Designing an antibody Fv against S-adenosylmethionine decarboxylase proenzyme

The target is S-adenosylmethionine decarboxylase proenzyme from Alteromonadaceae, the precursor of an enzyme of polyamine synthesis.

Target sequence: MRLVSQQASVKGKHLLINLYEAKHLTSCTYIEEQLERVVRLCGATLLDINIHSFGENQGVTGVAMLAESHISIHTWPENGFAAIDVFMCGDCDPENAVAPLEAAFEAKRIEVTCIHRGTVGNSEKALK

The site covers a helix carrying Thr29, Tyr30, Glu32, Glu33, Glu36 and Arg40, a loop and strand running from Gly43 to Ile49, and neighboring loops around His24 and Asn57.

Starting Fv: VH: DVQLQESGPSLVKPSQTLSLTCSVTGDSNVGQSLSWIRKFPGNRLEYMGYVLGERKKYYNPSLKSRISITRDTSKNQYYLDLNSVTTEDTATYYCANLGLEYWGQGTLVTVSA VL: DIVLTQSPATLSVTPGNSVSLSCRASQSVNEDLHWYQQKSHESPRLLIKYADSLQSGIPSRFRGRGRGTRFRLSINSVETEDFGMYFCQQSNEKPRTFGGGTKLEIK

Predicted structure:
Amino acid sequence: MRLVSQQASVKGKHLLINLYEAKHLTSCTYIEEQLERVVRLCGATLLDINIHSFGENQGVTGVAMLAESHISIHTWPENGFAAIDVFMCGDCDPENAVAPLEAAFEAKRIEVTCIHRGTVGNSEKALK
Amino acid sequence: DVQLQESGPSLVKPSQTLSLTCSVTGDSNVGQSLSWIRKFPGNRLEYMGYVLGERKKYYNPSLKSRISITRDTSKNQYYLDLNSVTTEDTATYYCANLGLEYWGQGTLVTVSA
Amino acid sequence: DIVLTQSPATLSVTPGNSVSLSCRASQSVNEDLHWYQQKSHESPRLLIKYADSLQSGIPSRFRGRGRGTRFRLSINSVETEDFGMYFCQQSNEKPRTFGGGTKLEIK
Repeated sequence: MRLVSQQASVKGKHLLINLYEAKHLTSCTYIEEQLERVVRLCGATLLDINIHSFGENQGVTGVAMLAESHISIHTWPENGFAAIDVFMCGDCDPENAVAPLEAAFEAKRIEVTCIHRGTVGNSEKALK
Repeated sequence: DVQLQESGPSLVKPSQTLSLTCSVTGDSNVGQSLSWIRKFPGNRLEYMGYVLGERKKYYNPSLKSRISITRDTSKNQYYLDLNSVTTEDTATYYCANLGLEYWGQGTLVTVSA
Repeated sequence: DIVLTQSPATLSVTPGNSVSLSCRASQSVNEDLHWYQQKSHESPRLLIKYADSLQSGIPSRFRGRGRGTRFRLSINSVETEDFGMYFCQQSNEKPRTFGGGTKLEIK
């Protein structure tokens, strides 16, 4: 017998966001601003943020630490590509990050995958 | 509508501490960050620093240990303290969000004996 | 610190004519150059972010262009409401810095 976890609660939502043909991928200051905006729009609480540049006109990697989990970004300006993950628990709305990030980086194509983390409920034992 | 409002004294004596408050209101949440900017006589603008989240702060090296930016999230207020002021600190002080998209109206602070 | 030099310092124009304002950076700021308008007794208003991204609510007669060290703000068919100060600002490197401004005034 298979159980379906349609009424199971989840601990968090994890969005994997791929931005293609994107711009503005080299500025630590810009990326700080955009991650702060995303945290605010998702209803999360920012604890700390660290952004690292790999050099002039090079990519950036960064993490925003949240009370509700995190947002990370890594950019490849040579490919016009950014990989972003938005992981949030609680009363946050991580989906609110998608449109602002697409607009901020002027991406011509975006891919979003939503993964539910920590599903609990009546289906937990059946899926082992 | 986001509204940012600076408040504090308009006159400060040299060697004292300039202390300003930025109050944030409106349905748009400025979030957990705020910038302070000042405009000197003669239209020169200087970015002073920001607070970002609970731990991240940045201060312009030109202000070094004289500046402190803090927040009270329960009141949605942000504070600027600038120590040991001189007449060269006379300026209009603005608060703005991190991206400098929304600005307060500004408050003129004169440093004079 | 990155120095932004704006020219001209003052630009006089008859409404209806077009103008171009210049901002030059002392080193490359890539596209991290923004434009603000400030009218008398008002706070700065963001017009263009990241060299050429026109902000919501800003008339399409405003246009930004540039990359690296040379940037321009164009205003097609200047209207009476456009007179005031214009500042460029870079965010490529901390501290963020502003240009000295261009005053746009009626001829």

Numbering is sequential along each chain, and residues not marked heavy-chain or light-chain belong to the target. All structures and binding outcomes here are computed, not measured, and may be mistaken. Each variant is compared with the working design, the best one up to that point.

Heavy-chain Gly31→Asp, in CDR-H1, ranks about the same as the starting design. The glycine only grazes Arg40, whereas the aspartate forms a salt bridge with it. Heavy-chain Asn29 loses its backbone hydrogen bond to that arginine, so the gain and loss may cancel. The change is not kept.

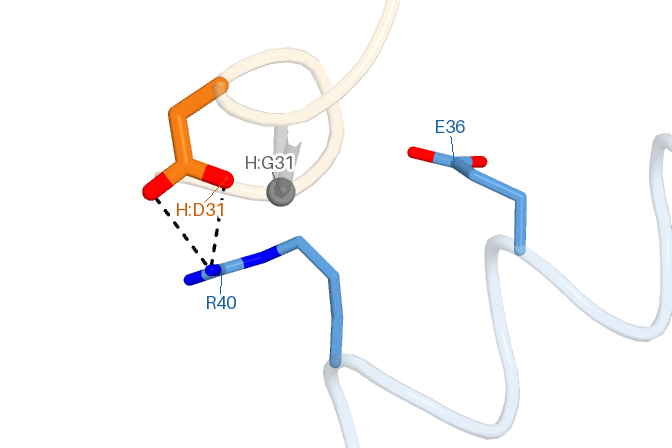
Heavy-chain Gly31→Asp near Glu36 and Arg40, with the old side chain in gray, the new one in orange and target residues in blue. Throughout, dashed lines are the polar contacts of just the one model drawn; the discussion ignores those that don't recur across predictions.

Heavy-chain Tyr50→Trp with heavy-chain Gly53→Ser, both in CDR-H2, ranks far worse. In the working design, the tyrosine hydrogen-bonds to Glu32 and the glycine lies lightly against Leu46 and Leu47. Tryptophan lacks the hydroxyl and needs more room, but the variant has no reliable placement on the target, so the cause stays uncertain.

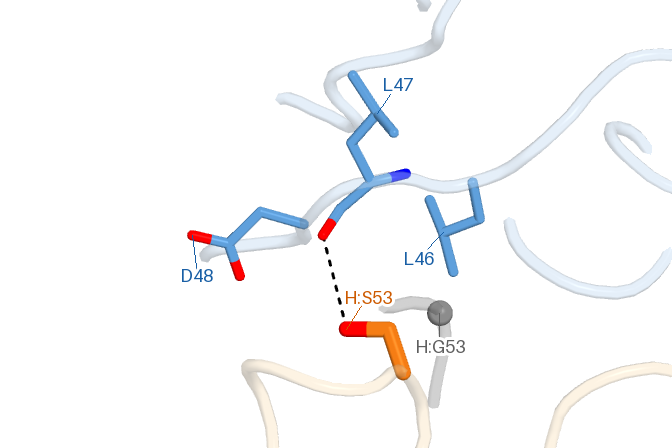
Heavy-chain Gly53→Ser with target Leu46, Leu47 and Asp48.

Pairing heavy-chain Val30→Leu with heavy-chain Gly53→Ser is predicted to be harmful. The valine's faint contact with Glu36 and Arg40 gives way to no consistent contact. The serine packs against Leu46 and hydrogen-bonds to the Leu47 backbone, but heavy-chain Glu54 loses its backbone bond to Leu46 and its packing on Leu47. Heavy-chain Asn29 also stops packing against Arg40. The serine may disturb the pairing of CDR-H2 with the target strand, though neither change is tested alone.

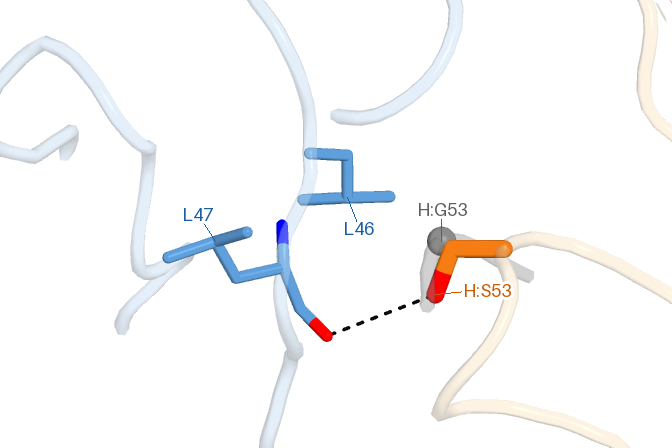
Heavy-chain Gly53→Ser beside target Leu46 and Leu47.

With heavy-chain Leu52→Lys and heavy-chain Glu101→Arg, the Fv is predicted to bind far worse. The leucine, in CDR-H2, sits between helix and strand against Glu32, Glu36, Leu46 and Ile49, while the CDR-H3 glutamate just reaches Arg37. No dependable complex emerges. Burying a lysine among nonpolar side chains could be costly, as could bringing one arginine toward another.

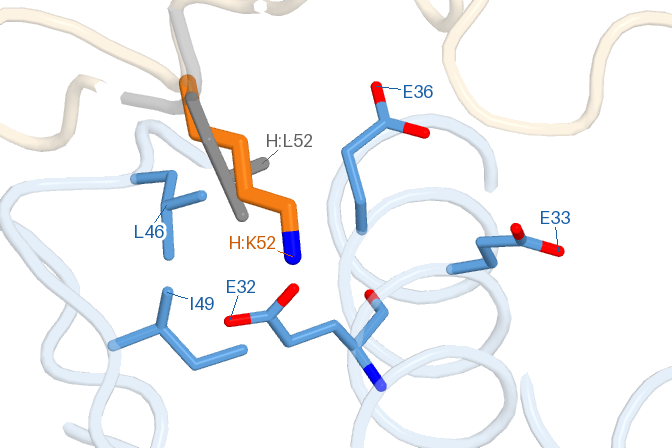
Heavy-chain Leu52→Lys, overlaid on the earlier pose, with Glu32, Glu33, Glu36, Leu46 and Ile49.

Heavy-chain Ser28→Tyr with light-chain Arg96→Trp ranks better and becomes the working design. The CDR-H1 serine brushes Arg40, and the tyrosine makes no lasting contact. In CDR-L3, the arginine's salt bridge to Glu33 is replaced by tryptophan packing against Thr29. Heavy-chain Lys56 gains a salt bridge to Glu32, while heavy-chain Asn29 and Ser33 lose packing on Arg40 and Glu36, respectively. Covering the threonine with a broad ring is a plausible benefit, but the credit belongs to the pair.

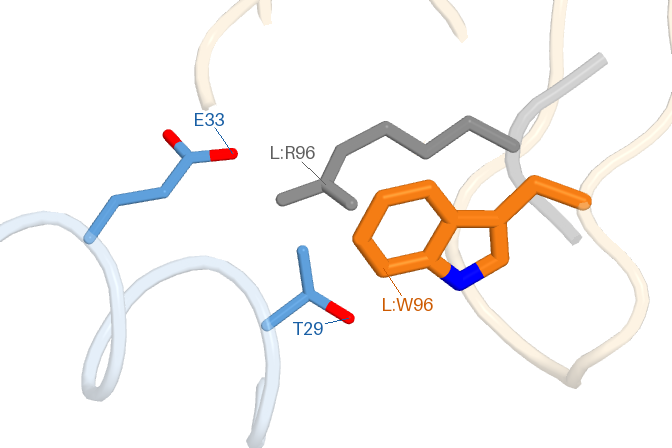
Light-chain Arg96→Trp with target Thr29 and Glu33.

Light-chain Lys49→Ala together with light-chain Tyr50→His ranks far worse. The framework lysine forms a salt bridge with Glu33, which alanine cannot supply. The CDR-L2 tyrosine packs against Tyr30 and hydrogen-bonds to its backbone and to Glu33, while histidine retains only the packing. Glu33 has already lost the light-chain arginine, and removing these partners too may leave its charge poorly compensated.

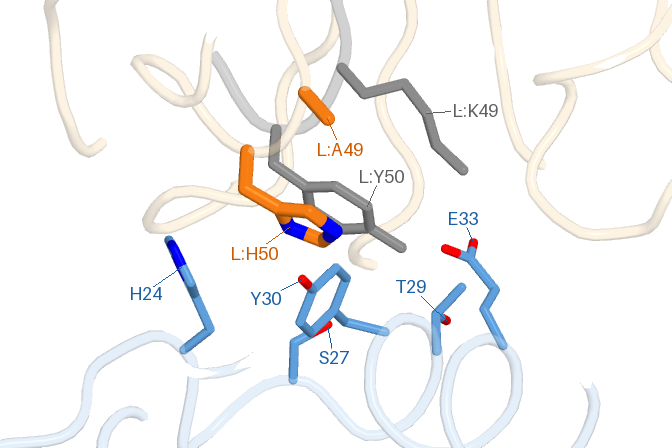
Light-chain Tyr50→His and Lys49→Ala near Thr29, Tyr30 and Glu33.

Light-chain Asn30→Tyr, in CDR-L1, is predicted to bind worse. The asparagine has only a glancing contact with Asn57, whereas the tyrosine hydrogen-bonds to Glu56 and packs against both Glu56 and Asn57. These added contacts do not explain the decline, and the asparagine stays.

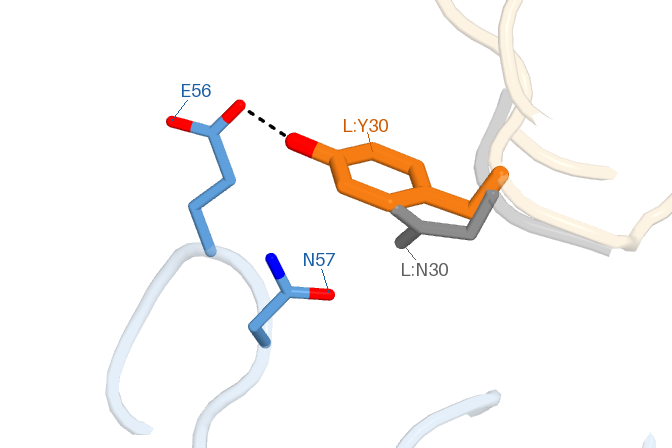
Light-chain Asn30→Tyr with target Glu56 and Asn57.

Combining heavy-chain Leu52→Ala with light-chain Tyr50→Asp is predicted to be very harmful. The position of this Fv on the target is uncertain. Alanine would leave a gap where the leucine meets Leu46 and Ile49, and aspartate would replace a ring lying against Tyr30 with a negative charge near Glu33. Either could account for the result.

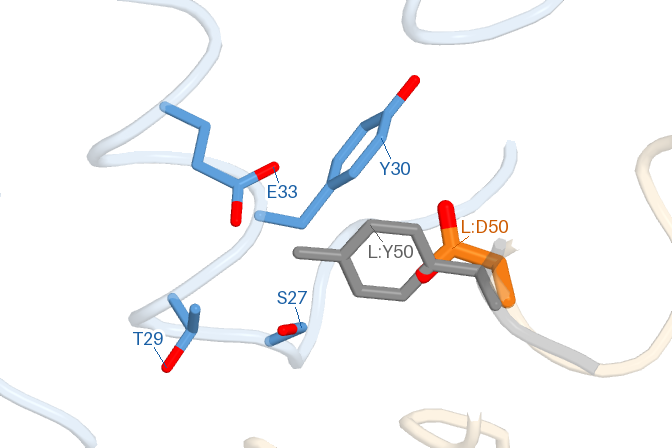
Light-chain Tyr50→Asp, overlaid on the earlier pose, with Ser27, Thr29, Tyr30 and Glu33.

Heavy-chain Leu98→Ala, in CDR-H3, ranks far worse. The leucine packs against Glu33, and alanine has no steady contact with the target. Since this change comes alone, it suggests that the position needs a side chain large enough to reach the helix. Even a glutamate offers a nonpolar stem to pack against.

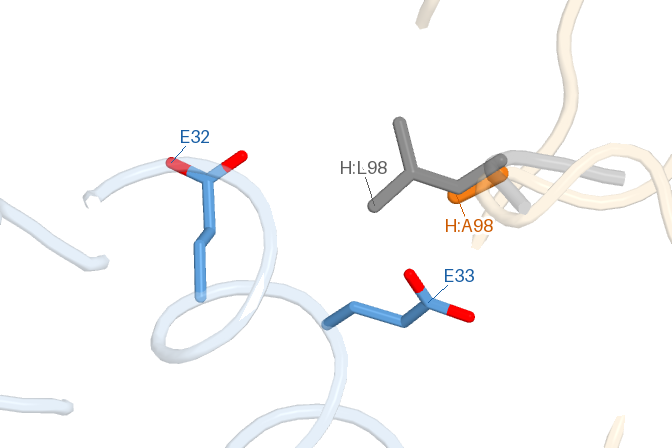
Heavy-chain Leu98→Ala with target Glu32 and Glu33.

The variant with heavy-chain Leu52→Phe and light-chain Ser91→Tyr is predicted to bind much worse. The leucine is fitted between helix and strand, and the CDR-L3 serine lies against Thr29, bonding to it through its own backbone. Large rings may crowd either spot, but without a trustworthy pose this remains a guess.

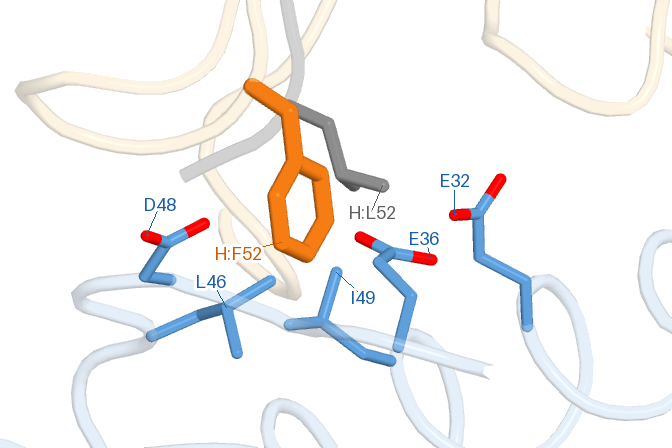
Heavy-chain Leu52→Phe, overlaid on the earlier pose, with Glu32, Glu36, Leu46 and Ile49.

Heavy-chain Leu52→Gly with heavy-chain Gly53→Tyr also ranks far worse. The pair removes the side chain that packs against Leu46 and Ile49, and puts a bulky ring where glycine skims the strand. The complex is not confidently modelled. Lost packing, crowding or a reshaped CDR-H2 could each contribute.

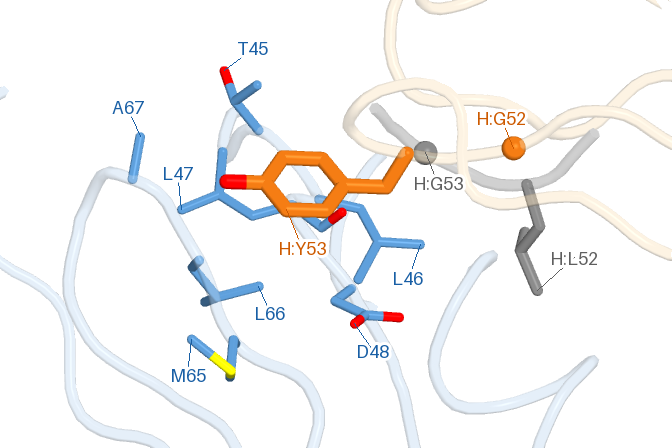
Heavy-chain Gly53→Tyr and Leu52→Gly, overlaid on the earlier pose, near Thr45, Leu46, Leu47 and Met65.

Heavy-chain Val30→Ile is predicted to be harmless but no help. Both residues make only marginal contact with Glu36 and Arg40, so the extra carbon apparently finds little to do. The working design keeps valine.

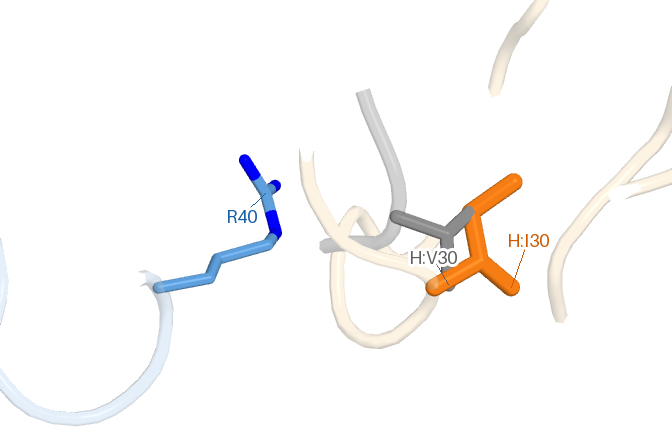
Heavy-chain Val30→Ile near target Arg40.

Heavy-chain Leu98→Phe ranks better and is carried forward. Where leucine packs only against Glu33, the ring covers Glu32 as well. Heavy-chain Ser33 regains packing on Glu36, although heavy-chain Leu52 and Lys56 lose their packing and salt bridge, respectively, with Glu32. Together with the alanine result, this suggests that nonpolar coverage of the helix matters here.

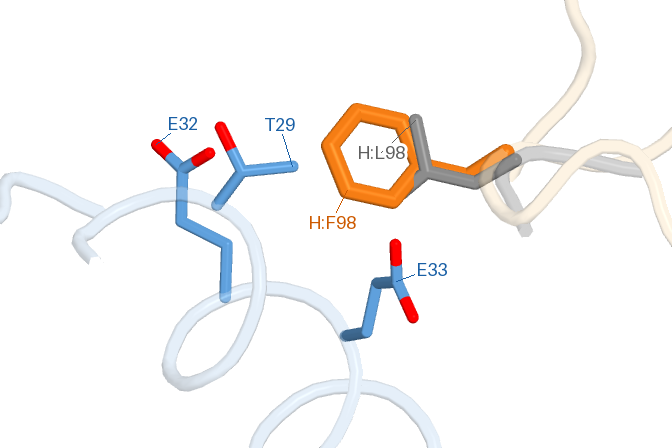
Heavy-chain Leu98→Phe with target Thr29, Glu32 and Glu33.

Heavy-chain Asn29→Asp leaves the ranking essentially unchanged. Both residues hydrogen-bond to Arg40 through their backbone, which may be why the added charge matters little. Heavy-chain Gln32 picks up a backbone bond to Glu36 and packing against Thr45 and Leu46 without evident benefit. The change is not adopted.

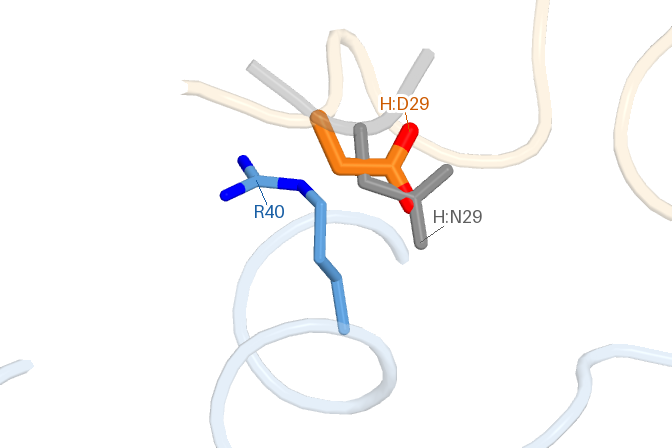
Heavy-chain Asn29→Asp beside target Arg40.

Heavy-chain Phe98→Arg is predicted to bind worse. Arginine packs against Glu32 and forms a salt bridge with it, but gives up the ring's contact with Glu33. Heavy-chain Ser33 trades packing for a hydrogen bond at Glu36, and heavy-chain Leu52 and Glu54 gain packing on Glu32 and Thr45, respectively. Acidic as the helix is, a complementary charge seems to be worth less here than the ring, so phenylalanine stays.

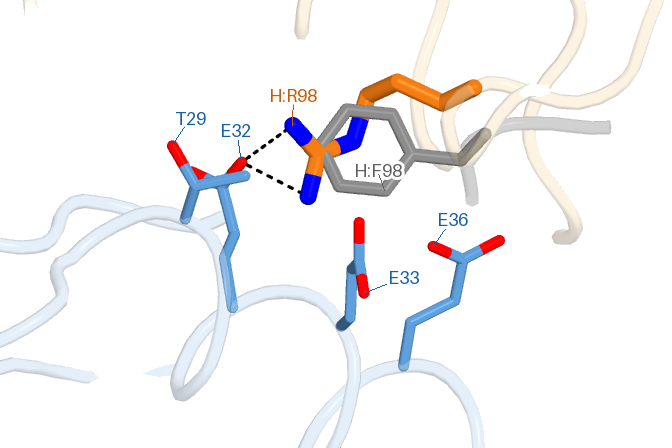
Heavy-chain Phe98→Arg with target Thr29, Glu32, Glu33 and Glu36.

Heavy-chain Gly31→Ile with light-chain Tyr50→Ile is predicted to be helpful, and both enter the working design. The heavy-chain isoleucine packs against Arg40, where glycine has no regular contact. The light-chain isoleucine packs against His24 and Tyr30, giving up the tyrosine's hydrogen bonds and its contact with Glu33. Light-chain Asn30 and Glu31 gain hydrogen bonds to Thr26 and His24, respectively, and heavy-chain Lys56 recovers its salt bridge to Glu32. Heavy-chain Glu101 no longer sits close to the like charge of Glu33, while heavy-chain Asn29 loses its backbone bond to Arg40. The two changes cannot be separated, but the tyrosine's hydrogen bonds appear dispensable in this setting.

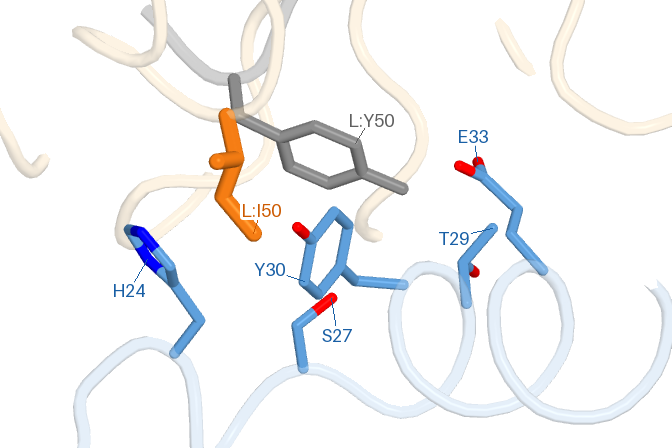
Light-chain Tyr50→Ile with target His24, Ser27, Thr29, Tyr30 and Glu33.

Light-chain Asp52→Glu, in CDR-L2, ranks about level with the working design. The aspartate lies near the like-charged Glu106, while the glutamate makes no persistent target contact, and light-chain Asn30 gains a hydrogen bond to Asn57. The repulsion may be too weak to matter at this edge of the site. Aspartate is retained.

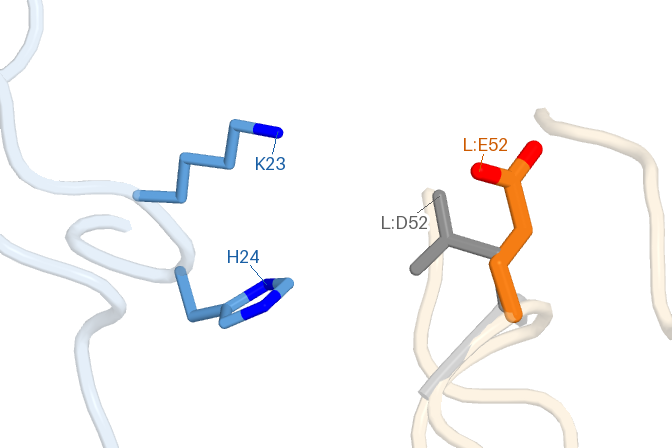
Light-chain Asp52→Glu near target Lys23 and His24.

The best design overall carries heavy-chain Ser28→Tyr, Gly31→Ile and Leu98→Phe with light-chain Tyr50→Ile and Arg96→Trp. It ranks far better than the start, and its interface is predicted with confidence.

Final Fv: VH: DVQLQESGPSLVKPSQTLSLTCSVTGDYNVIQSLSWIRKFPGNRLEYMGYVLGERKKYYNPSLKSRISITRDTSKNQYYLDLNSVTTEDTATYYCANFGLEYWGQGTLVTVSA VL: DIVLTQSPATLSVTPGNSVSLSCRASQSVNEDLHWYQQKSHESPRLLIKIADSLQSGIPSRFRGRGRGTRFRLSINSVETEDFGMYFCQQSNEKPWTFGGGTKLEIK

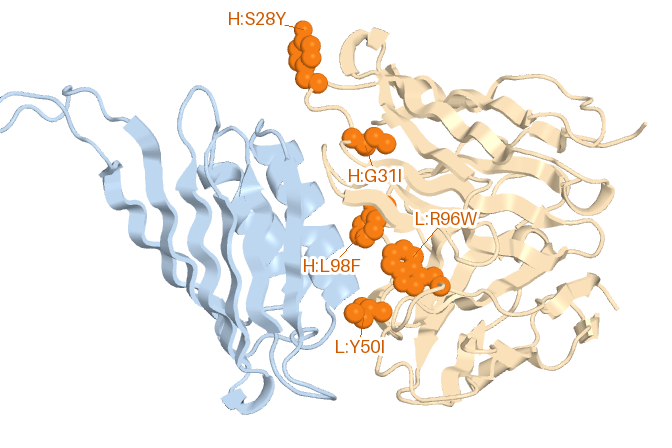
The final complex, with the target in pale blue, the Fv in pale orange and side chains that differ from the start as orange spheres.

The predictions favor a binder that covers the acidic helix with nonpolar side chains while keeping selected charged partners. The clearest case is heavy-chain position 98, where phenylalanine lies over Thr29, Glu32 and Glu33 and is preferred to leucine, alanine and arginine. With support only from paired changes, they also favor light-chain Trp96 against Thr29, light-chain Ile50 against His24 and Tyr30, and heavy-chain Ile31 against Arg40. Light-chain Lys49 and heavy-chain Lys56 supply the salt bridges to Glu33 and Glu32.

Along the strand, the favored arrangement has heavy-chain Leu52 tucked against Leu46 and Ile49, glycine at heavy-chain position 53, and the backbones of heavy-chain Glu54 and Arg55 paired with the target at Leu46 and Leu47. Every variant that replaces that leucine or glycine ranks lower, although each carries a second change. The same caveat applies to keeping heavy-chain Tyr50, light-chain Lys49 and a small residue at light-chain position 91.

The predictions argue against shrinking or charging heavy-chain position 98 and against tyrosine at light-chain position 30. They show no gain from adding acidic residues near Arg40, and an extra salt bridge or hydrogen bond is not in itself a sign of a better design.